Researcher: The target is a DUF1801 domain-containing protein from an uncultured Litoreibacter species.

Target sequence: MLDMTLTTLPAVFDDMPEAEAATLLEARDLIYAEAARLGVGPLEETLKWGQPSVVPPKKSGTTIRLGLLGGKAALFVHCQTTIIDQARELFGGVAEFSGNRALVLGGDPRATTHVICAALTYYQKR

Starting nanobody sequence: QVQLQESGGGLVQAGGSLRLSCTTSGLTLSKYYLSWFRQAPGEEREFVGAITVLVDKTDYADSVKGRFTISRDNAKNTFYLQMNSLKTEDTAVYYCAARLYYILSDSEDDYYWGQGTQVTVSS

Predicted structure:
């Protein structure tokens, strides 16, 4: 059985509907692009409590989980952050959020970029 | 149609051991986060432990670490909870549950659940 840290997240998503898998892969690519732009790294891909995760350095940011929520591609952030509450204030009319943890993908891509950047830099001083 | 069924519950004296089994049908174990939960009367259901089969990684609640062990038998579509050094506070209905590991979840609605098996630990 392959270690998830040695197997890319694309292989993890093989069993889900093709459209949702493609959406998650696009989100994963955006996480890496934004991390490069922000100078955040290295990123670790792993399973946290059984859930696919991208983990930035602890001094930089907080974990982003990727998967399905109610059958739709989504990102999860840590429940104690303010990321989703703040993103909802900015993008609630053009993107779907759930509770204080989730952005449902497929809406306005500016919401996705906002949540990703906020998670990657959550602990940084700017 | 995914089904889970617990077995192996019963009455045991404190300090004793008991092994629970969860027999599954309609799922491929390697795609799942396989879990045990328990619920005492008047309490919320609480997490006991789990195994992510794909990477063979276990997680346990602090209250059971070192005493409980989760294992699986893929050929029998079964996973187990070995409970050692049992205490009266381990008395509960024990449930097995399964979730696809790529499902984002803090909700019981994303798990398939067994019916529960009673474990009673007497002093």
């Amino acid at each position: 059985m392959l270690d998830m840290t040695l197997t890319t997240l694309p292989a993890v998503f093989d069993d889900m509907p093709e459209a949702e898998a493609a959406t998650l892969l696009e989100a994963r690519d955006l996480i890496y692009a934004e991390a490069a732009r922000l100078g955040v790294g290295p990123l670790e891909e792993t399973l946290k409590w059984g859930q696919p995760s991208v983990v930035p350095p602890k001094k930089s940011g907080t974990t982003i989980r990727l998967g399905l929520l109610g059958g739709k591609a989504a990102l999860f952030v840590h429940c104690q952050t303010t990321i989703i509450d703040q993103a909802r204030e900015l993008f609630g009319g053009v993107a779907e959020f759930s509770g204080n943890r989730a952005l449902v993908l497929g809406g306005d891509p500016r919401a996705t970029t906002h949540v990703i950047c906020a998670a990657l830099t959550y602990y940084q001083k700017r | 149609q995914v089904q889970l069924q617990e077995s192996g519950g019963g009455l045991v004296q404190a300090g004793g051991s008991l092994r629970l089994s969860c027999t599954t049908s309609g799922l491929t174990l390697s795609k799942y986060y396989l879990s045990w939960f328990r619920q005492a009367p008047g309490e919320e259901r609480e997490f006991v432990g789990a195994i992510t089969v794909l990477v063979d990684k276990t997680d346990y609640a602090d209250s059971v670490k070192g005493r409980f062990t989760i294992s699986r038998d893929n050929a029998k579509n079964t996973f187990y909870l070995q409970m050692n050094s049992l205490k009266t506070e381990d008395t509960a209905v024990y449930y097995c549950a399964a979730r696809l590991y790529y499902i984002l979840s803090d909700s019981e609605d994303d798990y398939y659940w067994g019916q529960g098996t009673q474990v009673t630990v007497s002093s």

Modeller: Every structure and binding outcome here is predicted rather than measured.

Researcher: Numbering sequentially along each chain, what does Y33S in the binder's CDR1 do?

Modeller: Predicted affinity falls. Tyr33 rests against the target's Trp49 and Gly50, and serine is probably too small to cover that surface. This candidate has no reliable bound pose, so its new contacts are unknown.

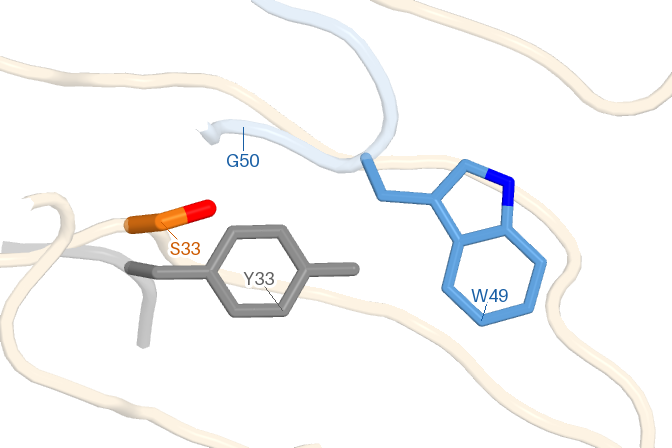
Y33S beside target Trp49 and Gly50, with the old side chain gray, the new one orange and target residues blue. Here and below, any dashes link polar atoms that lie close in one sampled model; the text counts only contacts that most of the models share.

Researcher: What about S105W in CDR3?

Modeller: It is expected to reduce affinity greatly. The backbone of Ser105 hydrogen-bonds to target Gln51, while the tryptophan variant cannot be placed with confidence. So large a ring may not fit this part of the loop.

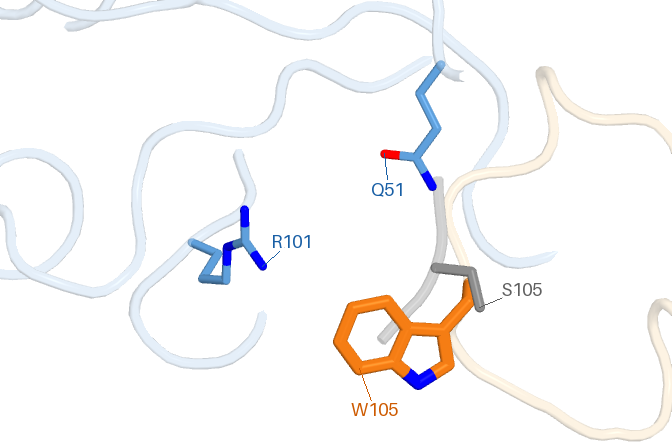
S105W with target Gln51 and Arg101.

Researcher: And L104W, next door?

Modeller: Predicted affinity falls. Leu104 nestles among the target's Arg65, Leu66, Gly67, Leu68, Ala74 and Phe76, and its backbone hydrogen-bonds to that of Leu68. Tryptophan leaves the binding mode uncertain, perhaps because it overfills the site.

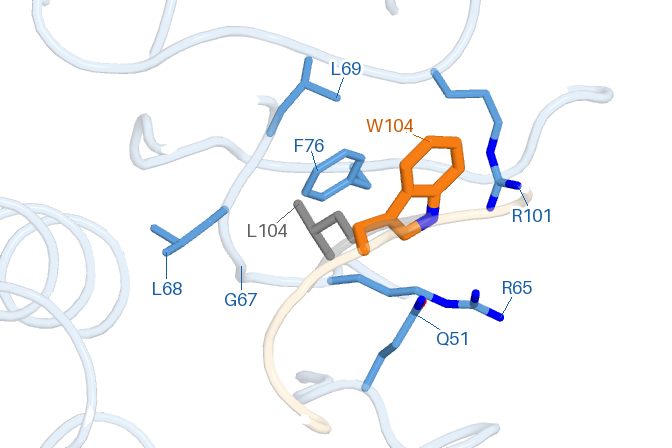
L104W with target residues including Arg65, Leu68 and Phe76.

Researcher: How does L104Q compare with the baseline?

Modeller: Predicted affinity falls sharply, and no convincing complex emerges. Glutamine is near leucine in size, but its polar amide is probably costly to bury beside the target's Leu68 and Phe76.

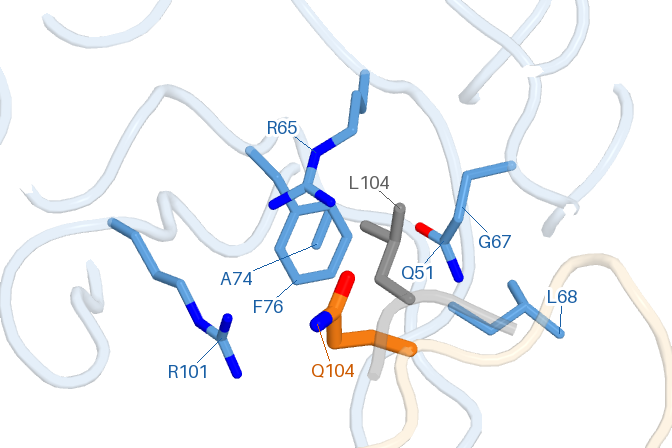
L104Q with target residues including Leu68, Ala74 and Phe76.

Researcher: And L104S?

Modeller: This also brings a large fall in predicted affinity, with no dependable pose. Serine could still make the backbone hydrogen bond in principle, which suggests that leucine's nonpolar packing matters in its own right.

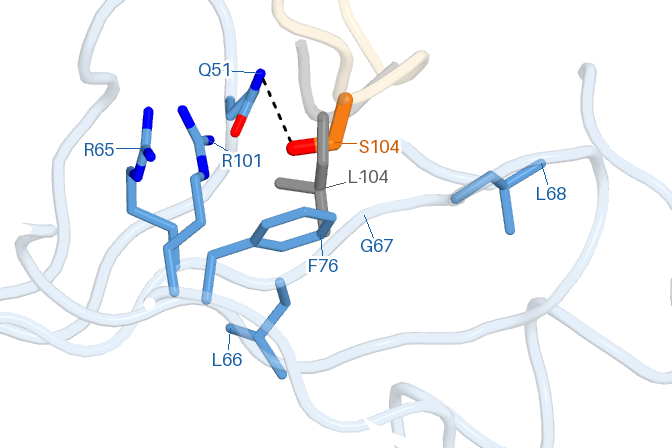
L104S with target residues including Leu66, Gly67 and Leu68.

Researcher: Back in CDR1, what happens with Y33L?

Modeller: It is expected to reduce affinity. Leucine is hydrophobic, but its branched shape may be a poor replacement for a flat ring against target Trp49 and Gly50. Its own contacts cannot be assigned reliably.

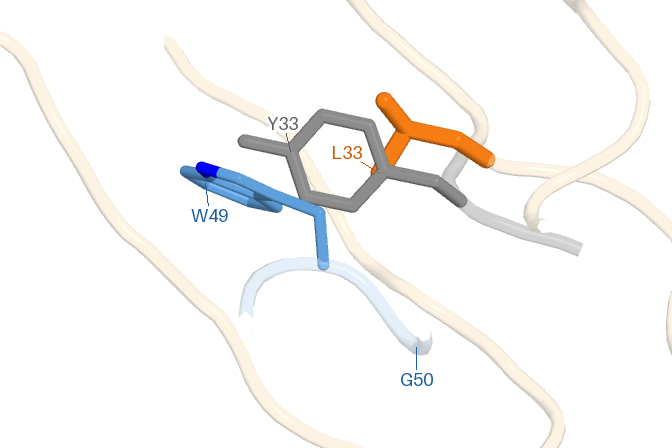
Y33L beside target Trp49 and Gly50.

Researcher: What about Y33E?

Modeller: Predicted affinity falls steeply, and the binder's placement becomes unclear. Glutamate removes the ring and would put a charge near target Trp49, where shedding water is probably unfavorable.

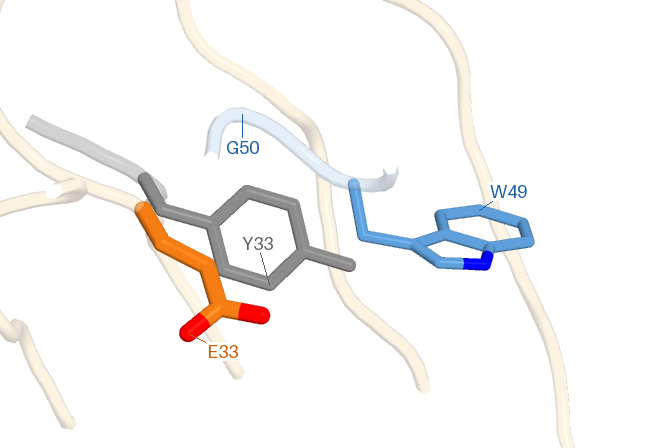
Y33E beside target Trp49 and Gly50.

Researcher: How does D56L in CDR2 fare?

Modeller: Predicted affinity falls. Asp56 only grazes the target's Met1, and the leucine candidate has no trustworthy pose, so the contacts do not explain the loss.

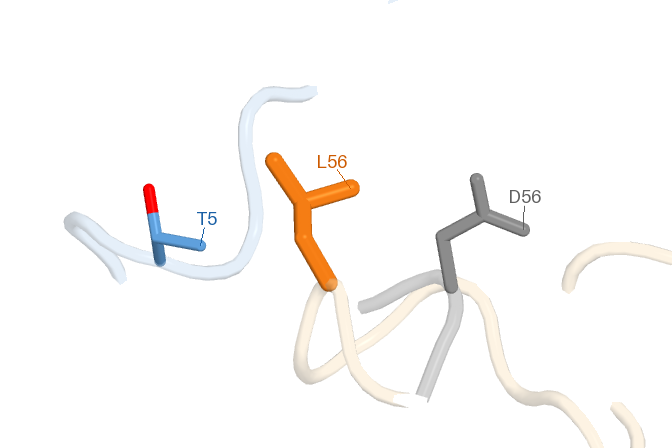
D56L shown with target Thr5.

Researcher: And V53F, in the same loop?

Modeller: Predicted affinity is essentially unchanged. Neither valine nor phenylalanine touches the target consistently. The binder's Thr52 gains contact with target Leu47, without evident benefit, so the starting design remains the baseline.

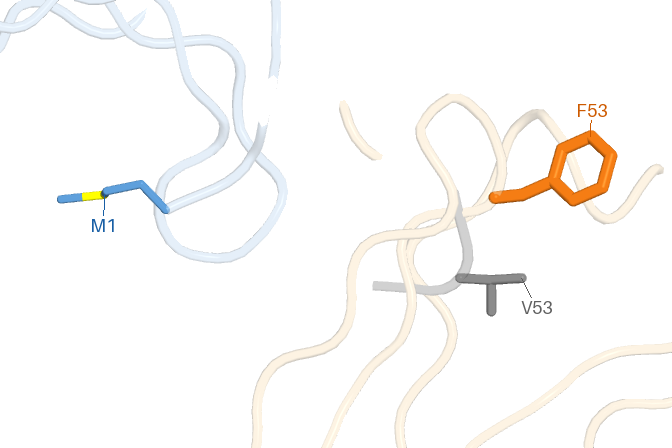
V53F shown with target Met1.

Researcher: What does D59L, also in CDR2, do?

Modeller: It is expected to reduce affinity substantially. Asp59 lies against target Trp49, and with leucine the complex is no longer confidently modelled. Aspartate's polarity or shape may matter, so a tryptophan neighbor does not automatically call for a greasier side chain.

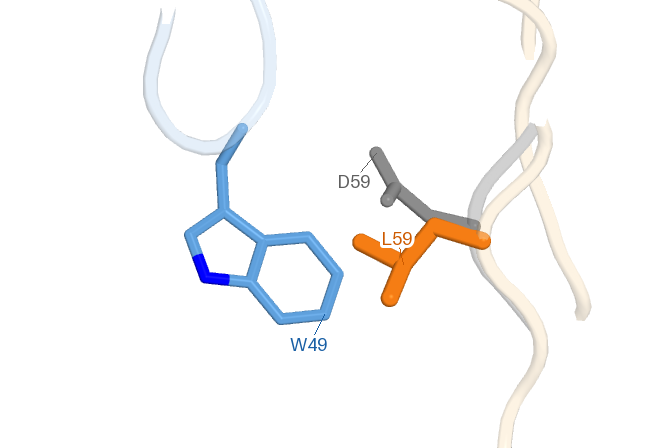
D59L laid onto the earlier design's pose, beside target Trp49.

Researcher: Suppose Y33F in CDR1 and S105N in CDR3 come together?

Modeller: Predicted affinity rises, and this candidate becomes the baseline. Phe33 keeps the packing on target Trp49 and Gly50, suggesting that tyrosine's hydroxyl is dispensable. Position 105 trades its backbone hydrogen bond to target Gln51 for contact with Leu69.

Elsewhere, binder Thr52 meets target Leu47, binder Leu104 gains target Gln51 but loses Arg65, and binder Asp106 loses its salt bridge to target Arg101. Neither substitution appears alone, so the gain belongs to the pair.

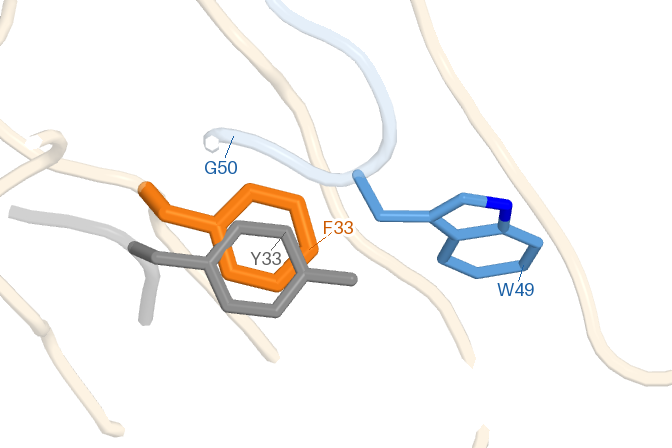
Y33F beside target Trp49 and Gly50.

Researcher: From there, what about Y102R with N105R, both in CDR3?

Modeller: Predicted affinity falls markedly. In the baseline, Tyr102 covers the target's Val12, Asp15, Met16 and Leu68 and hydrogen-bonds to the backbones of Asp15 and Leu68, while Asn105 touches target Leu69. The double variant has no credible pose. Arginines may suit these largely nonpolar surfaces poorly, but their effects cannot be separated.

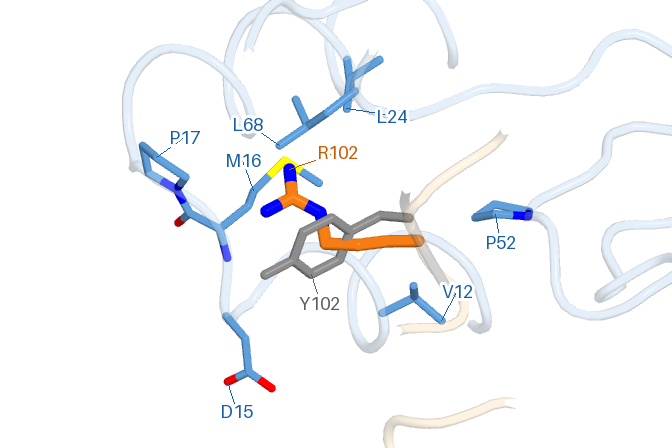
Y102R laid onto the earlier design's pose, with target residues including Val12, Asp15, Met16 and Leu68.

Researcher: What comes of Y101L in CDR3?

Modeller: It is expected to enhance affinity, and it joins the baseline. Tyr101 contacts the target's Val12, Leu47 and Gly50, whereas leucine here keeps only Gly50. The binder's Lys31 and Arg99 gain hydrogen bonds to the target backbone at Ala11 and Gly50, respectively, and binder Val55 reaches target Thr7.

Against that, Lys31 loses a salt bridge to target Asp15, and binder Leu104 and Asn105 stop packing against target Gln51 and Leu69. The smaller side chain may let its neighbors settle more favorably overall.

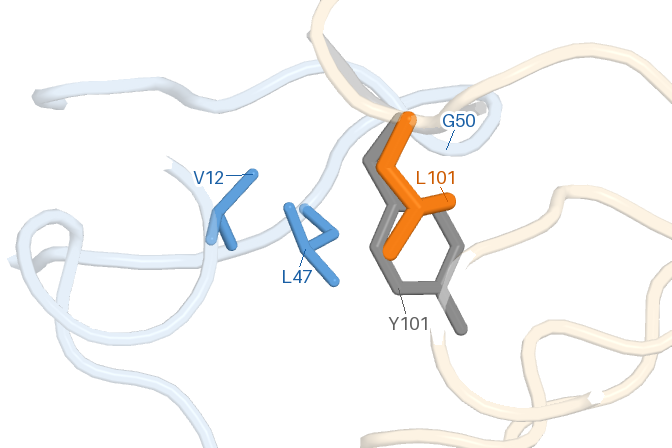
Y101L with target Val12, Leu47 and Gly50.

Researcher: And F33L in CDR1, on this baseline?

Modeller: Predicted affinity falls. Leucine still touches target Trp49 but no longer Gly50, and binder Val55 loses target Thr7. Together with the earlier substitutions here, this points to a preference for an aromatic ring spanning Trp49 and Gly50.

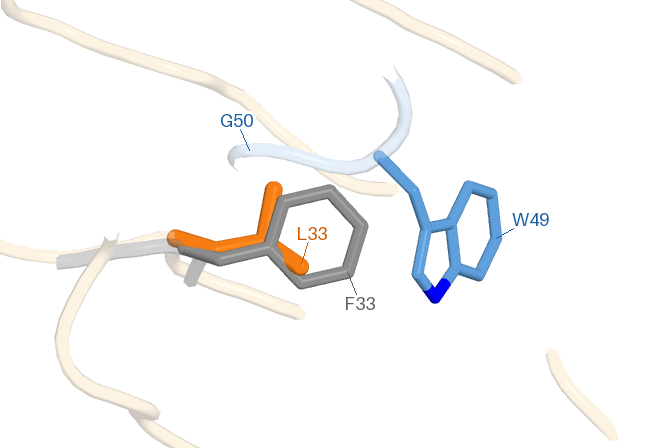
F33L beside target Trp49 and Gly50.

Researcher: How about L104M in CDR3?

Modeller: A large fall in affinity is predicted. Methionine keeps most of leucine's contacts, including the backbone pairing with target Leu68, but loses Ala74 and packs against Gln51 instead of hydrogen-bonding to it. Binder Tyr102 gains target Phe13, yet hydrogen bonds vanish from binder Arg99, Ile103 and Asp106 to target Gly50, Gln51 and Trp49, respectively. Leucine's branched shape may position the whole loop.

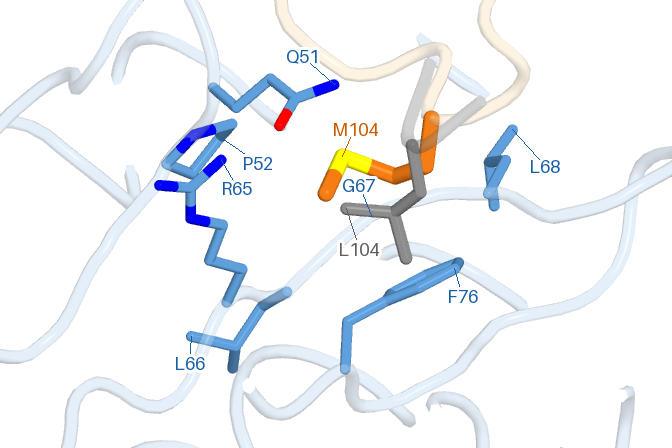
L104M with target residues including Gln51, Leu68 and Phe76.

Researcher: What does the neighboring I103H do?

Modeller: It is expected to reduce affinity greatly. Histidine retains isoleucine's backbone hydrogen bond to target Gln51, so the local contacts do not explain the result. The effect may be indirect, since binder Val55 loses target Thr7 and binder Arg99 loses its bond to the target's Gly50 backbone.

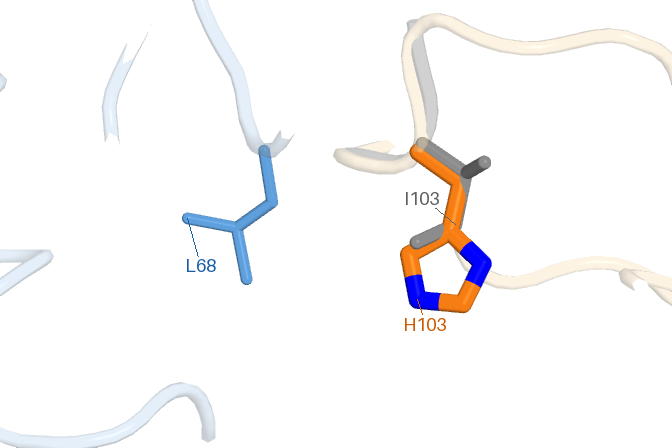
I103H shown with target Leu68.

Researcher: And L100K, also in CDR3?

Modeller: Predicted affinity rises, making this the new baseline. Leu100 has no persistent target contact, whereas lysine forms a salt bridge with target Asp15, a plausible source of the gain. Binder Leu104 and Asn105 also regain their packing on target Gln51 and Leu69. Meanwhile, binder Lys31 loses its bonds to target Ala11 and Asp14, and binder Val55 leaves target Thr7.

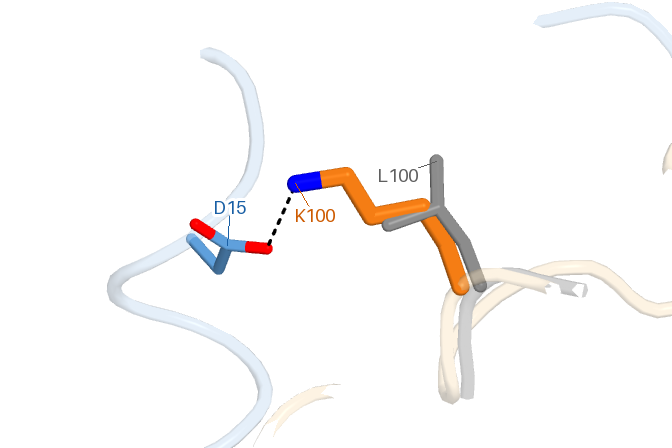
L100K beside target Asp15.

Researcher: What about K100S together with D106V in that loop?

Modeller: Predicted affinity falls sharply. Serine cannot replace the salt bridge from Lys100 to target Asp15, and valine lacks the polar side chain of Asp106, which hydrogen-bonds to target Trp49. No reliable pose remains, and either substitution or both could be responsible.

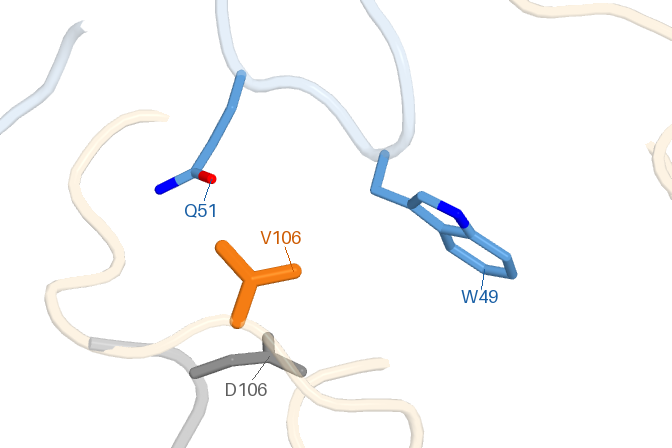
D106V with target Trp49 and Gln51.

Researcher: Which design comes out best overall?

Modeller: The one carrying Y33F, L100K, Y101L and S105N. Its predicted affinity is far above that of the starting design, and its interface is modelled with confidence.

Final sequence: QVQLQESGGGLVQAGGSLRLSCTTSGLTLSKYFLSWFRQAPGEEREFVGAITVLVDKTDYADSVKGRFTISRDNAKNTFYLQMNSLKTEDTAVYYCAARKLYILNDSEDDYYWGQGTQVTVSS

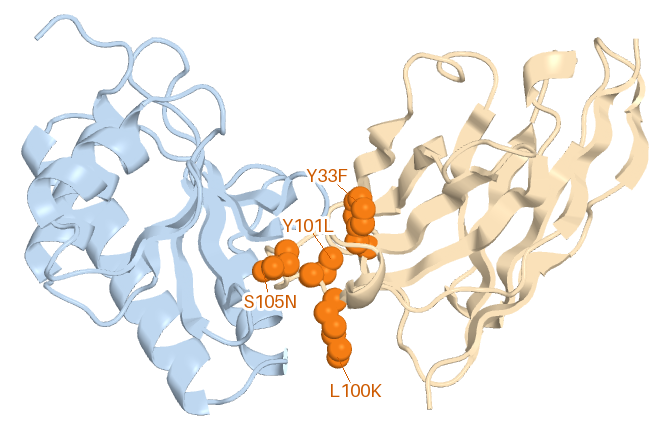
The whole final complex, with the target pale blue, the binder pale orange and side chains that differ from the start as orange spheres.

Researcher: What does this target want from a binder?

Modeller: The predictions favor an interface led by CDR3. Binder Tyr102 and Leu104 both pair with the backbone of target Leu68. The tyrosine covers the target's Val12, Asp15 and Met16, while the leucine fits beside Leu66, Ala74 and Phe76. Leucine is preferred to tyrosine at binder position 101, where it touches target Val12, Leu47 and Gly50 in the final complex, and lysine at 100 supplies a positive partner for target Asp15.

Around target Trp49 and Gly50, the predictions favor an aromatic ring at binder position 33 and aspartate at 59, alongside packing from Phe47 and hydrogen bonds from Arg99 and Asp106. The binder's Asn105 meets target Leu69 and Gly70, though its benefit is seen only together with Y33F.

They disfavor nonaromatic residues at binder position 33, bulkier, polar or unbranched replacements for Leu104, histidine for Ile103, tryptophan at 105, and leucine for Asp56 or Asp59. Y102R with N105R, and K100S with D106V, are disfavored as pairs.